# Fitting a nanobody to a helical surface of a Brevibacillus protein

The site is a chemical mixture: helices that display glutamates right beside hydrophobic side chains. A binder must cover the greasy parts while repaying any charged group for the water it displaces. The target is a helix-turn-helix conjugative transposon-like domain-containing protein from Brevibacillus, possibly just one domain of it.

Target sequence: MSLLTLVKRAQNNDESAMVEIIERFEPKIRKSLRFTDISVREDIHQEIVFRMIKAVKSYRLANESNRLIDREPL

Starting nanobody: QVQLQESGGGLVQPGGSLTLSCAASGYTSPSYVIGWFRQAPGKENEGVAAINRLLGTTTYADSVKGRFTISRDNAKDTVYLRMNSLKPEDTAIYYCASARYRTLRPSEYSYWGQGTQVTVSS

A model of the two together, with the target as the first chain:
Amino acid sequence: MSLLTLVKRAQNNDESAMVEIIERFEPKIRKSLRFTDISVREDIHQEIVFRMIKAVKSYRLANESNRLIDREPL
Amino acid sequence: QVQLQESGGGLVQPGGSLTLSCAASGYTSPSYVIGWFRQAPGKENEGVAAINRLLGTTTYADSVKGRFTISRDNAKDTVYLRMNSLKPEDTAIYYCASARYRTLRPSEYSYWGQGTQVTVSS
């Protein structure tokens, strides 16, 4: 299933789609944390995931042309 | 691996309250769901409540809605089950477990705690 399709589902409150998105990024999140102090690593991981959830929910699904009509500030 | 430890069980009178804790240790990603299950003598393992610790979404068995509240404290890596208006039929061993998706089906849970006894009796 494409990432774009998962994002559309997650934006419509499909919890399983959101979990799948998080799972796809999990290896990259773990890699970015491998030099982080073990005592705070889980806290930082959790913050990254919360930020990812917000980004997914706010992502604007547009056909790709970057048309000004389809873009809004923020 | 994730390890789960329940605590807070005990003996309580009908109508009383009790709060169970499920402390998680180890790295739990992507298994962000913690569920509470209970097994009374002679009965099948029954899902009680579950929470996705990331999304904050919850589900409850119909038999406990309005009486039980599942919550989380991510700073302490702990999930709580607050049980109010307890009845004798709530008597059981309560287990916490972890899974990827929020469900009350025990077969979907991969890691299980050892259980804590809750007894509701006069």

Residues are numbered sequentially along each chain, not by an antibody scheme. All structures and effects on binding here are computed rather than measured. Each mutant is made from, and compared with, the best design so far, called the working design. At first this is the starting nanobody, which has no reliable placement on the target.

## Tyr32Leu/Arg102His

Tyr32Leu/Arg102His is computed to be unfavorable. It removes an aromatic ring from CDR1 and a full positive charge from CDR3. Neither mutant nor parent docks convincingly, so contacts cannot explain the difference.

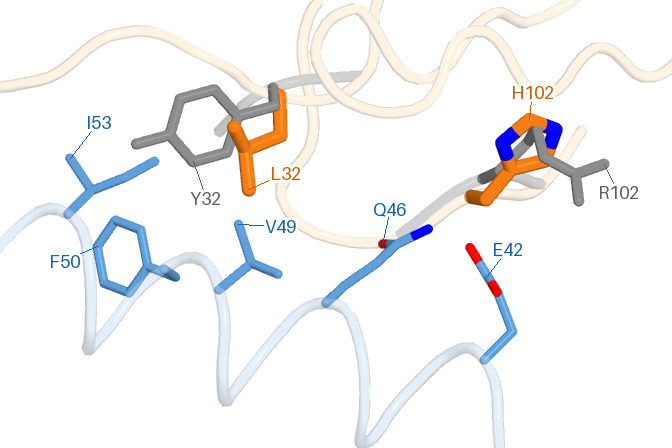
Tyr32Leu/Arg102His near target Gln46, Val49 and Phe50, with the old binder laid onto the new pose (old side chains gray, new ones orange, target residues blue). Throughout, dashed lines are the polar contacts of just the one model drawn; the text counts only contacts that most of the models share.

## Tyr27Asn/Leu55Ile

Tyr27Asn/Leu55Ile is expected to hurt. CDR1 trades a ring for a small amide and CDR2 gains a β-branched side chain, but placement stays uncertain and neither change can be singled out.

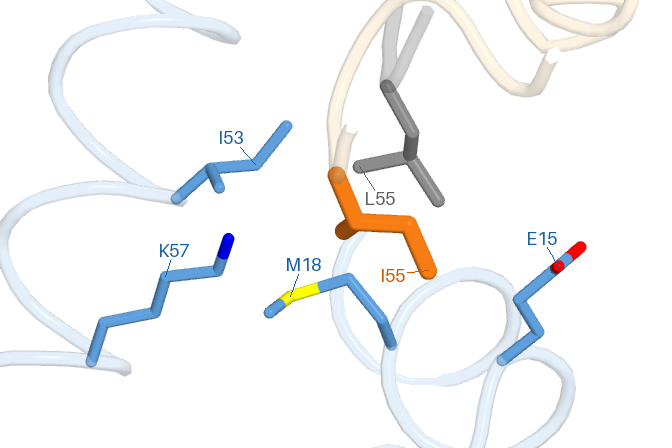
Leu55Ile beside target Glu15, Met18, Ile53 and Lys57.

## Tyr32Leu

Tyr32Leu alone is also disfavored by the calculation. Losing the ring and hydroxyl thus carries a cost of its own, though there is no dependable interface to show why. The starting nanobody remains the working design.

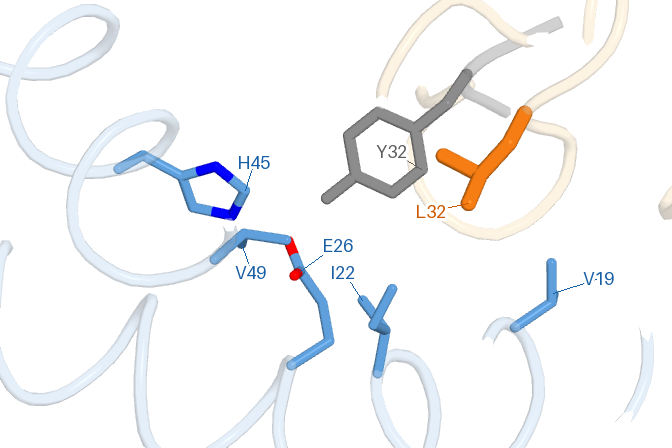
Tyr32Leu beside target Val19, Ile22 and Glu26.

## Leu54Phe

Leu54Phe is predicted to stabilize the complex greatly. The nanobody now takes a defined position, with this CDR2 ring against the target's Gln46, Val49, Phe50 and Ile53. A broad, rigid ring plausibly covers this mostly hydrophobic patch better than leucine can. The mutant becomes the working design.

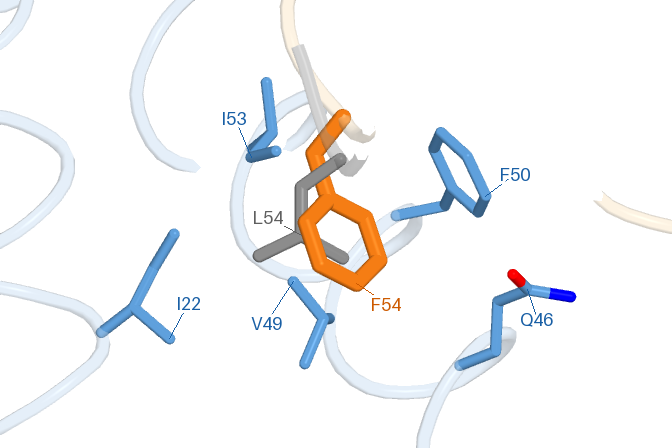
Leu54Phe among target Ile22, Gln46, Val49, Phe50 and Ile53.

## Asn52Arg/Phe54Ile

With Asn52Arg/Phe54Ile, the nanobody is far less likely to bind, by the model. The changes remove both the new ring and a CDR2 amide that hydrogen-bonds to the target's Glu15. Arginine might seem a natural partner for glutamate, but the mutant has no trustworthy placement, and the two effects cannot be separated here.

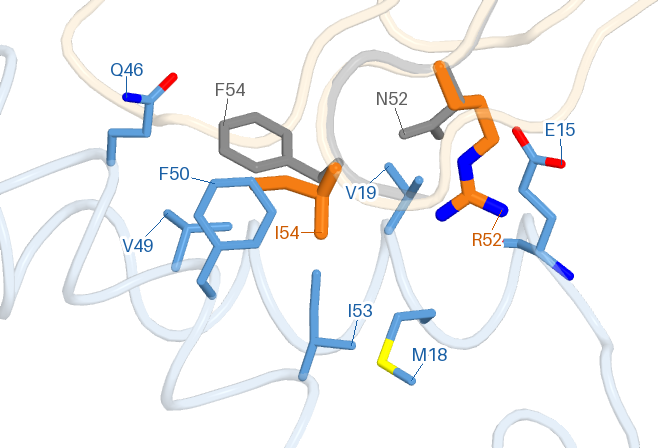
Asn52Arg/Phe54Ile laid onto the earlier pose, near target Glu15, Phe50 and Ile53.

## Tyr32His

Tyr32His is computed to be strongly unfavorable. The binder's tyrosine lies across target Val19, Ile22 and Glu23 and hydrogen-bonds to Glu26. With histidine, the docking becomes uncertain. The shorter, more polar ring probably cannot both cover the hydrocarbon and reach the carboxylate.

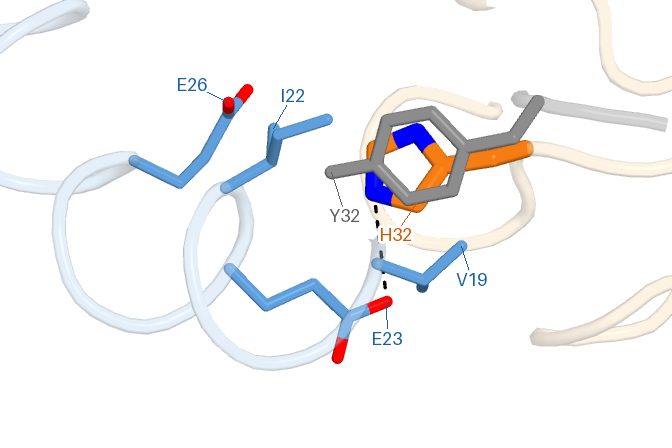
Tyr32His beside target Val19, Ile22, Glu23 and Glu26.

## Arg102Ser

Arg102Ser is expected to hurt considerably. The arginine rests against the target's Glu15 and forms a salt bridge with it, whereas serine offers hydrogen bonds from its backbone and side chain. The binder's Tyr27 also leaves target Glu42. Losing the charge pair may contribute in this background.

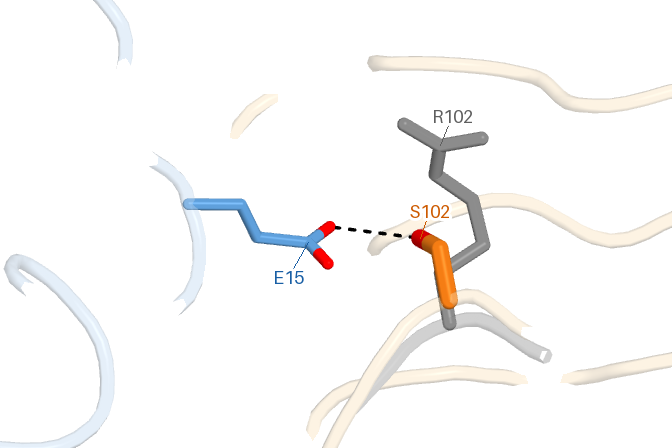
Arg102Ser beside target Glu15.

## Phe54Trp

For Phe54Trp, the prediction is a severely destabilized complex. The fit against the target's Val49, Phe50 and Ile53 gives way to an ill-defined placement. Aromatic character is apparently not enough, and the indole may be too bulky.

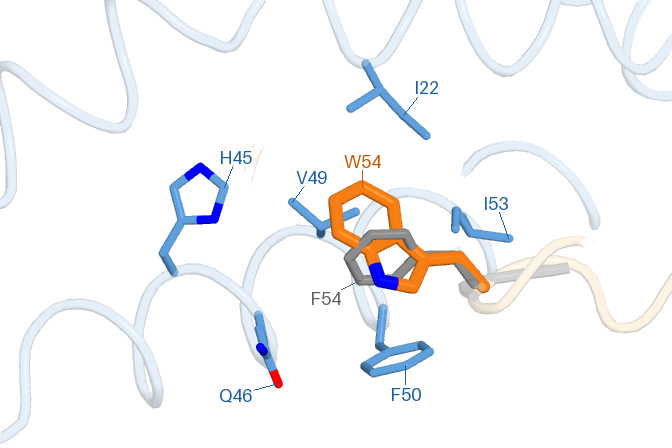
Phe54Trp among target Gln46, Val49, Phe50 and Ile53.

## Val33Ala/Tyr101Leu

Val33Ala/Tyr101Leu is favored by the calculation. Neither old side chain touches the target consistently, nor does Ala33, but Leu101 in CDR3 settles against target Ser16 and Val19. Meanwhile the binder's Tyr27 leaves target Glu42 and His45. Leucine against valine is a plausible hydrophobic gain, although an indirect effect of Ala33 cannot be excluded. Both changes enter the working design.

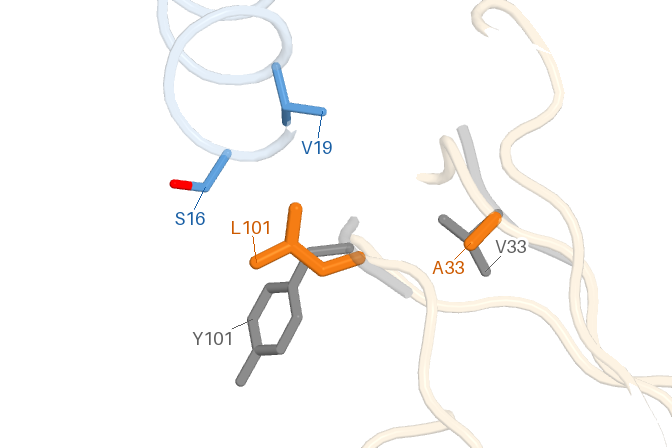
Val33Ala/Tyr101Leu with target Ser16 and Val19.

## Asn52Gln/Arg100Pro

Asn52Gln/Arg100Pro is predicted to destabilize the complex sharply, and no credible binding mode remains. Arg100 in CDR3 ordinarily lies along target Val19 and Glu23, forming a salt bridge with the latter. Proline removes that charge and constrains the backbone, while glutamine lengthens the amide that meets target Glu15. Either could be responsible.

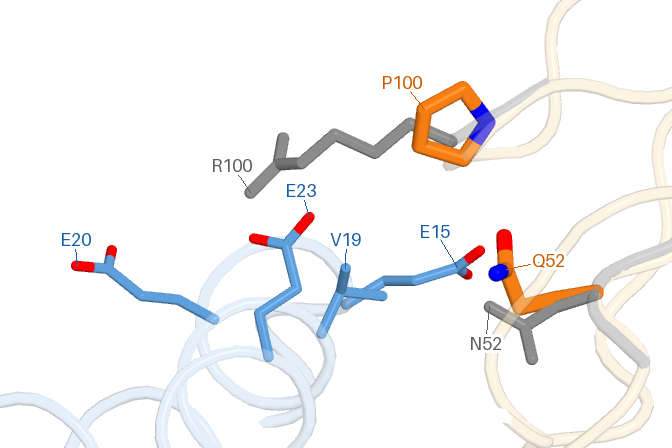
Asn52Gln/Arg100Pro laid onto the earlier pose, near target Glu15, Val19 and Glu23.

## Arg102Leu

The calculation strongly disfavors Arg102Leu. Only a backbone hydrogen bond now links this position to the target's Glu15. The binder's Leu101 reaches that glutamate, but Thr57 loses its hydrogen bond to it, Asn52 loses close contact, and Pro30 leaves target Glu23. A nonpolar side chain probably compensates the carboxylate poorly.

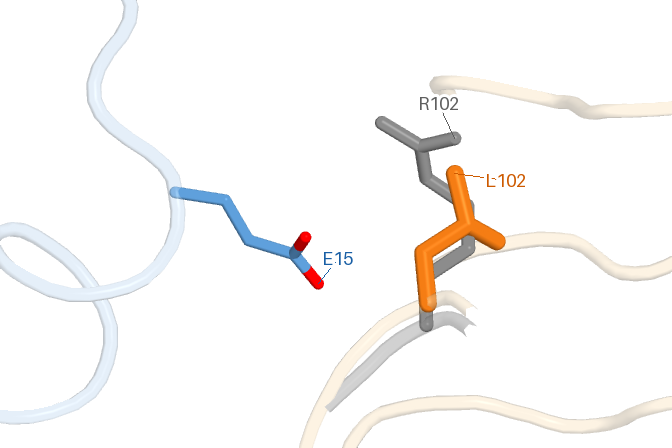
Arg102Leu beside target Glu15.

## Tyr32Met/Arg102Leu

Tyr32Met/Arg102Leu makes binding much less likely, by the model. The nanobody repositions: Met32 moves to target Val49, Phe50 and Ile53, and the Leu102 backbone hydrogen-bonds to target Gln46. The binder's Asn52 and Leu55 no longer rest against target Glu15. Arg102Leu is costly alone, so methionine's share is unclear.

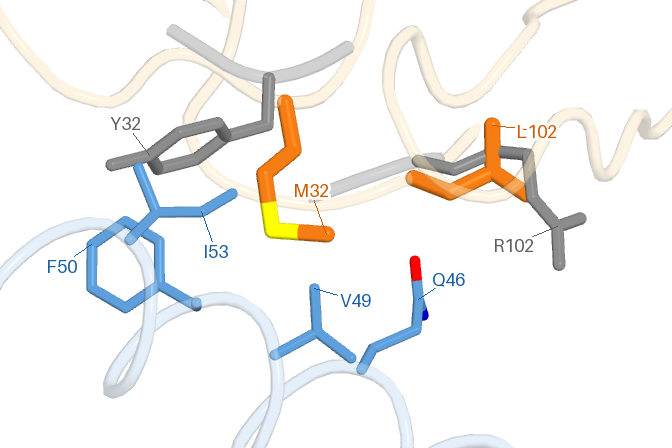
Tyr32Met/Arg102Leu near target Gln46, Val49, Phe50 and Ile53, with the old binder laid onto the new pose.

## Arg102Ser alongside Ala33 and Leu101

In this background, Arg102Ser is computed to be roughly neutral. Serine again replaces the salt bridge with hydrogen bonds to the target's Glu15. The binder's Leu101 moves against that glutamate, while Thr57 loses its bond to it and Pro30 leaves target Glu23.

Leu101 makes the same move in Arg102Leu, so serine's hydroxyl may be what separates the two. The contacts do not fully explain why serine is tolerated only now, but the salt bridge is not always essential. The working design keeps arginine.

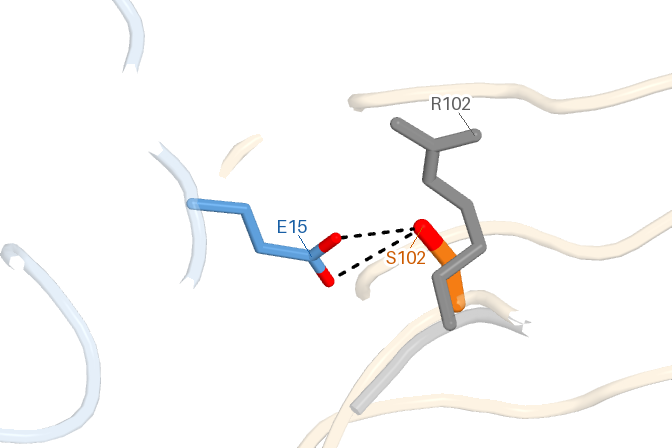
Arg102Ser beside target Glu15.

## Ser29Trp

Ser29Trp is expected neither to help nor to hurt. Serine only grazes the target's Arg30, whereas tryptophan lies against Arg30 and Glu26 and hydrogen-bonds to the latter. The binder's Tyr27 and Thr28 also engage target Glu42, and its Asp77 bonds to target Gln46, though Pro30 leaves target Glu23. These largely polar gains may do little more than replace water. The change is not retained.

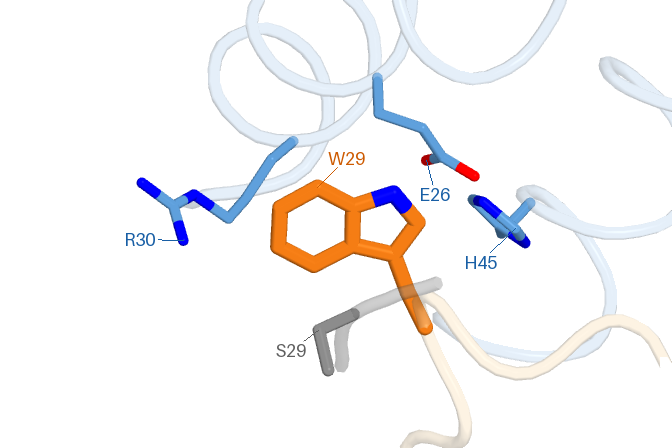
Ser29Trp beside target Glu26, Arg30 and His45.

## Tyr32Val/Arg53Tyr

Tyr32Val/Arg53Tyr is computed to be highly unfavorable, and the nanobody sits differently. Val32 keeps none of tyrosine's contacts, while Tyr53, like the arginine before it, only brushes the target near Phe50. The binder's Pro30 and Asn74 lose their hold on target Glu23 and Phe50, respectively. Earlier mutants make the loss of Tyr32 the likelier cause, though it is not isolated here.

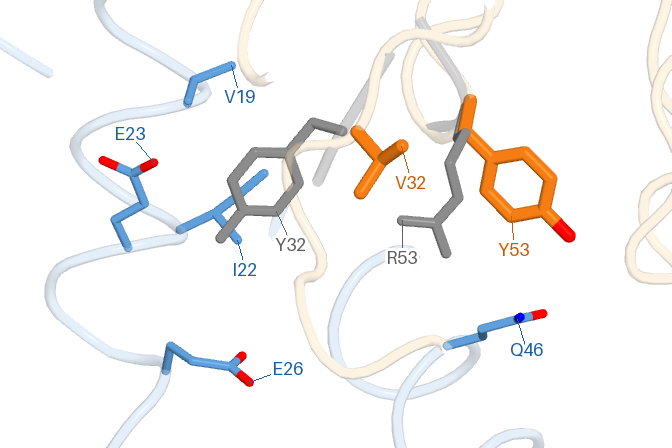
Tyr32Val/Arg53Tyr near target Val19, Ile22, Glu26 and Gln46.

## Phe54Ile

Phe54Ile alone is predicted to weaken the complex substantially. Isoleucine reaches only Ile53 of the target patch. The damage spreads: the binder's Tyr32 loses its hydrogen bond to target Glu26, and Pro30 and Asn74 lose contact too. The phenyl ring seems to seat the surrounding interface as well as itself.

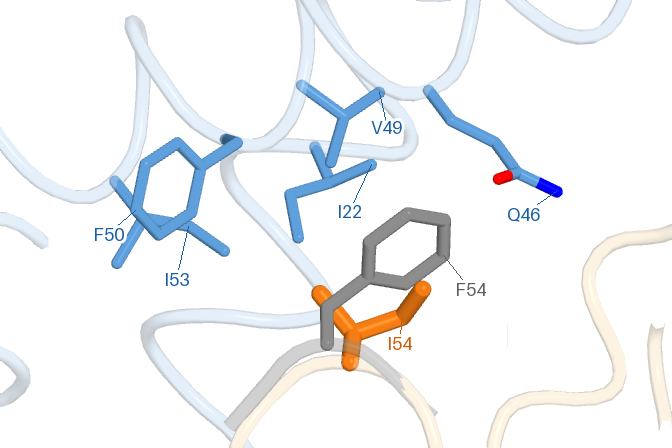
Phe54Ile among target Gln46, Val49, Phe50 and Ile53.

## Asn52Gln/Phe54Leu

Asn52Gln/Phe54Leu is heavily disfavored by the calculation. In a rearranged complex, Leu54 slides to target Ile22, and Gln52 touches target Glu15 and Val19 without asparagine's hydrogen bond. The binder's Ser31 and Leu55 find new partners, but Tyr32 leaves target Val19 and Ile22. The result fits a preference for phenylalanine, with glutamine's contribution unresolved.

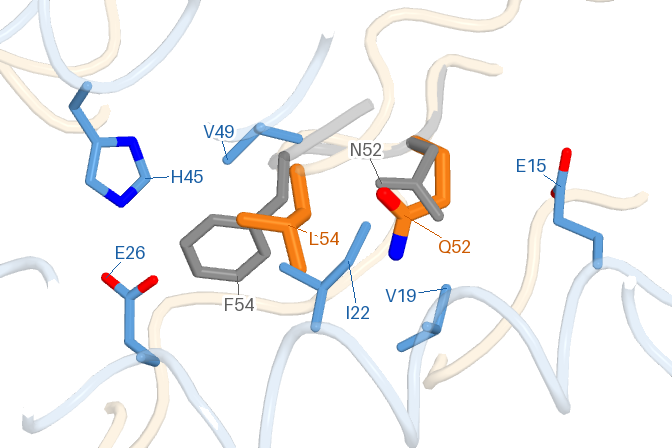
Asn52Gln/Phe54Leu near target Glu15, Val19 and Ile22, with the old binder laid onto the new pose.

## Arg100Ile

Arg100Ile is expected to hurt badly, and the docking loses definition. Isoleucine could in principle cover the target's Val19, but it cannot pair with Glu23. Arginine probably suits this spot because its hydrocarbon stem and charged tip serve both neighbors.

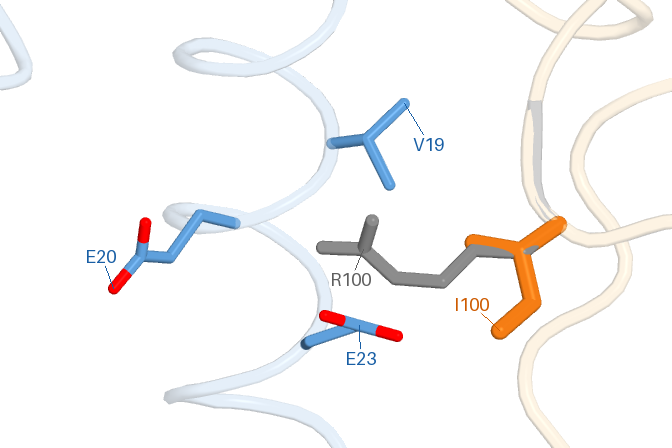
Arg100Ile laid onto the earlier pose, near target Val19, Glu20 and Glu23.

## Ser29Arg/Arg100Ser

By the model, Ser29Arg/Arg100Ser is far less likely to bind, and it finds no settled position. The salt bridge to target Glu23 is gone, and the new arginine would lie near the target's own Arg30. Repulsion there is possible, but Arg100Ile suggests that losing Arg100 could suffice.

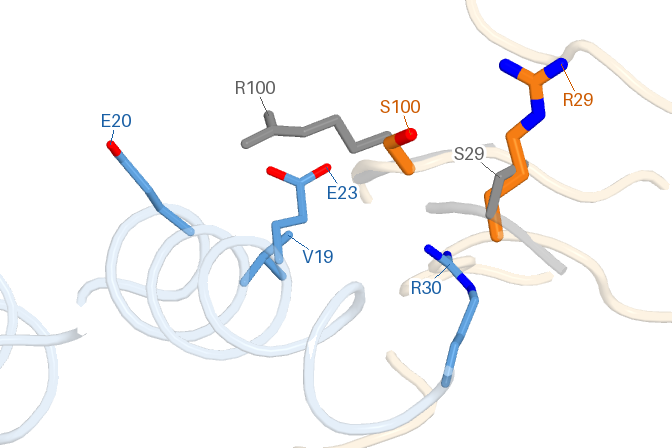
Ser29Arg/Arg100Ser laid onto the earlier pose, near target Val19, Glu23 and Arg30.

## The resulting design

The best design overall carries Val33Ala/Leu54Phe/Tyr101Leu. It is predicted to bind far better than the starting nanobody, although its modelled interface is only moderately certain.

Final nanobody: QVQLQESGGGLVQPGGSLTLSCAASGYTSPSYAIGWFRQAPGKENEGVAAINRFLGTTTYADSVKGRFTISRDNAKDTVYLRMNSLKPEDTAIYYCASARLRTLRPSEYSYWGQGTQVTVSS

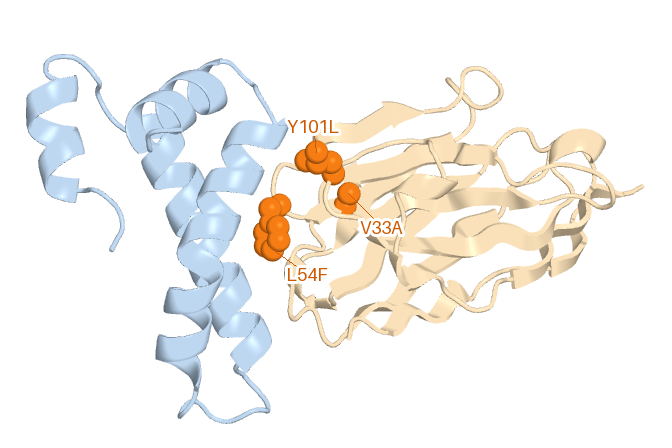
The final complex, with the target pale blue, the binder pale orange and the changed side chains as orange spheres.

## What this target wants

The predictions favor phenylalanine at binder position 54, covering the target's Gln46, Val49, Phe50 and Ile53; leucine, isoleucine and tryptophan all fare much worse. They also favor side chains that serve hydrophobic and acidic neighbors together: Tyr32 spanning target Val19, Ile22 and Glu26, and Arg100 spanning target Val19 and Glu23. Leu101 against target Ser16 and Val19 is favored in combination with Ala33.

The target's Glu15 appears to want polar partners, supplied by the binder's Asn52, Thr57 and Arg102. Arginine is the safest choice at 102, with serine tolerated only alongside Ala33 and Leu101. Asn52 is never changed alone, so its importance is less certain. The binder's Pro30, Leu55 and framework Asn74 complete the interface, and its Asp77 sits near target Asp43, a like-charge pairing that no mutant tests directly.

The calculations argue against resizing the ring at 54, replacing Tyr32 or Arg100, or putting leucine at 102. Extra bulk at position 29 adds contacts without a predicted gain.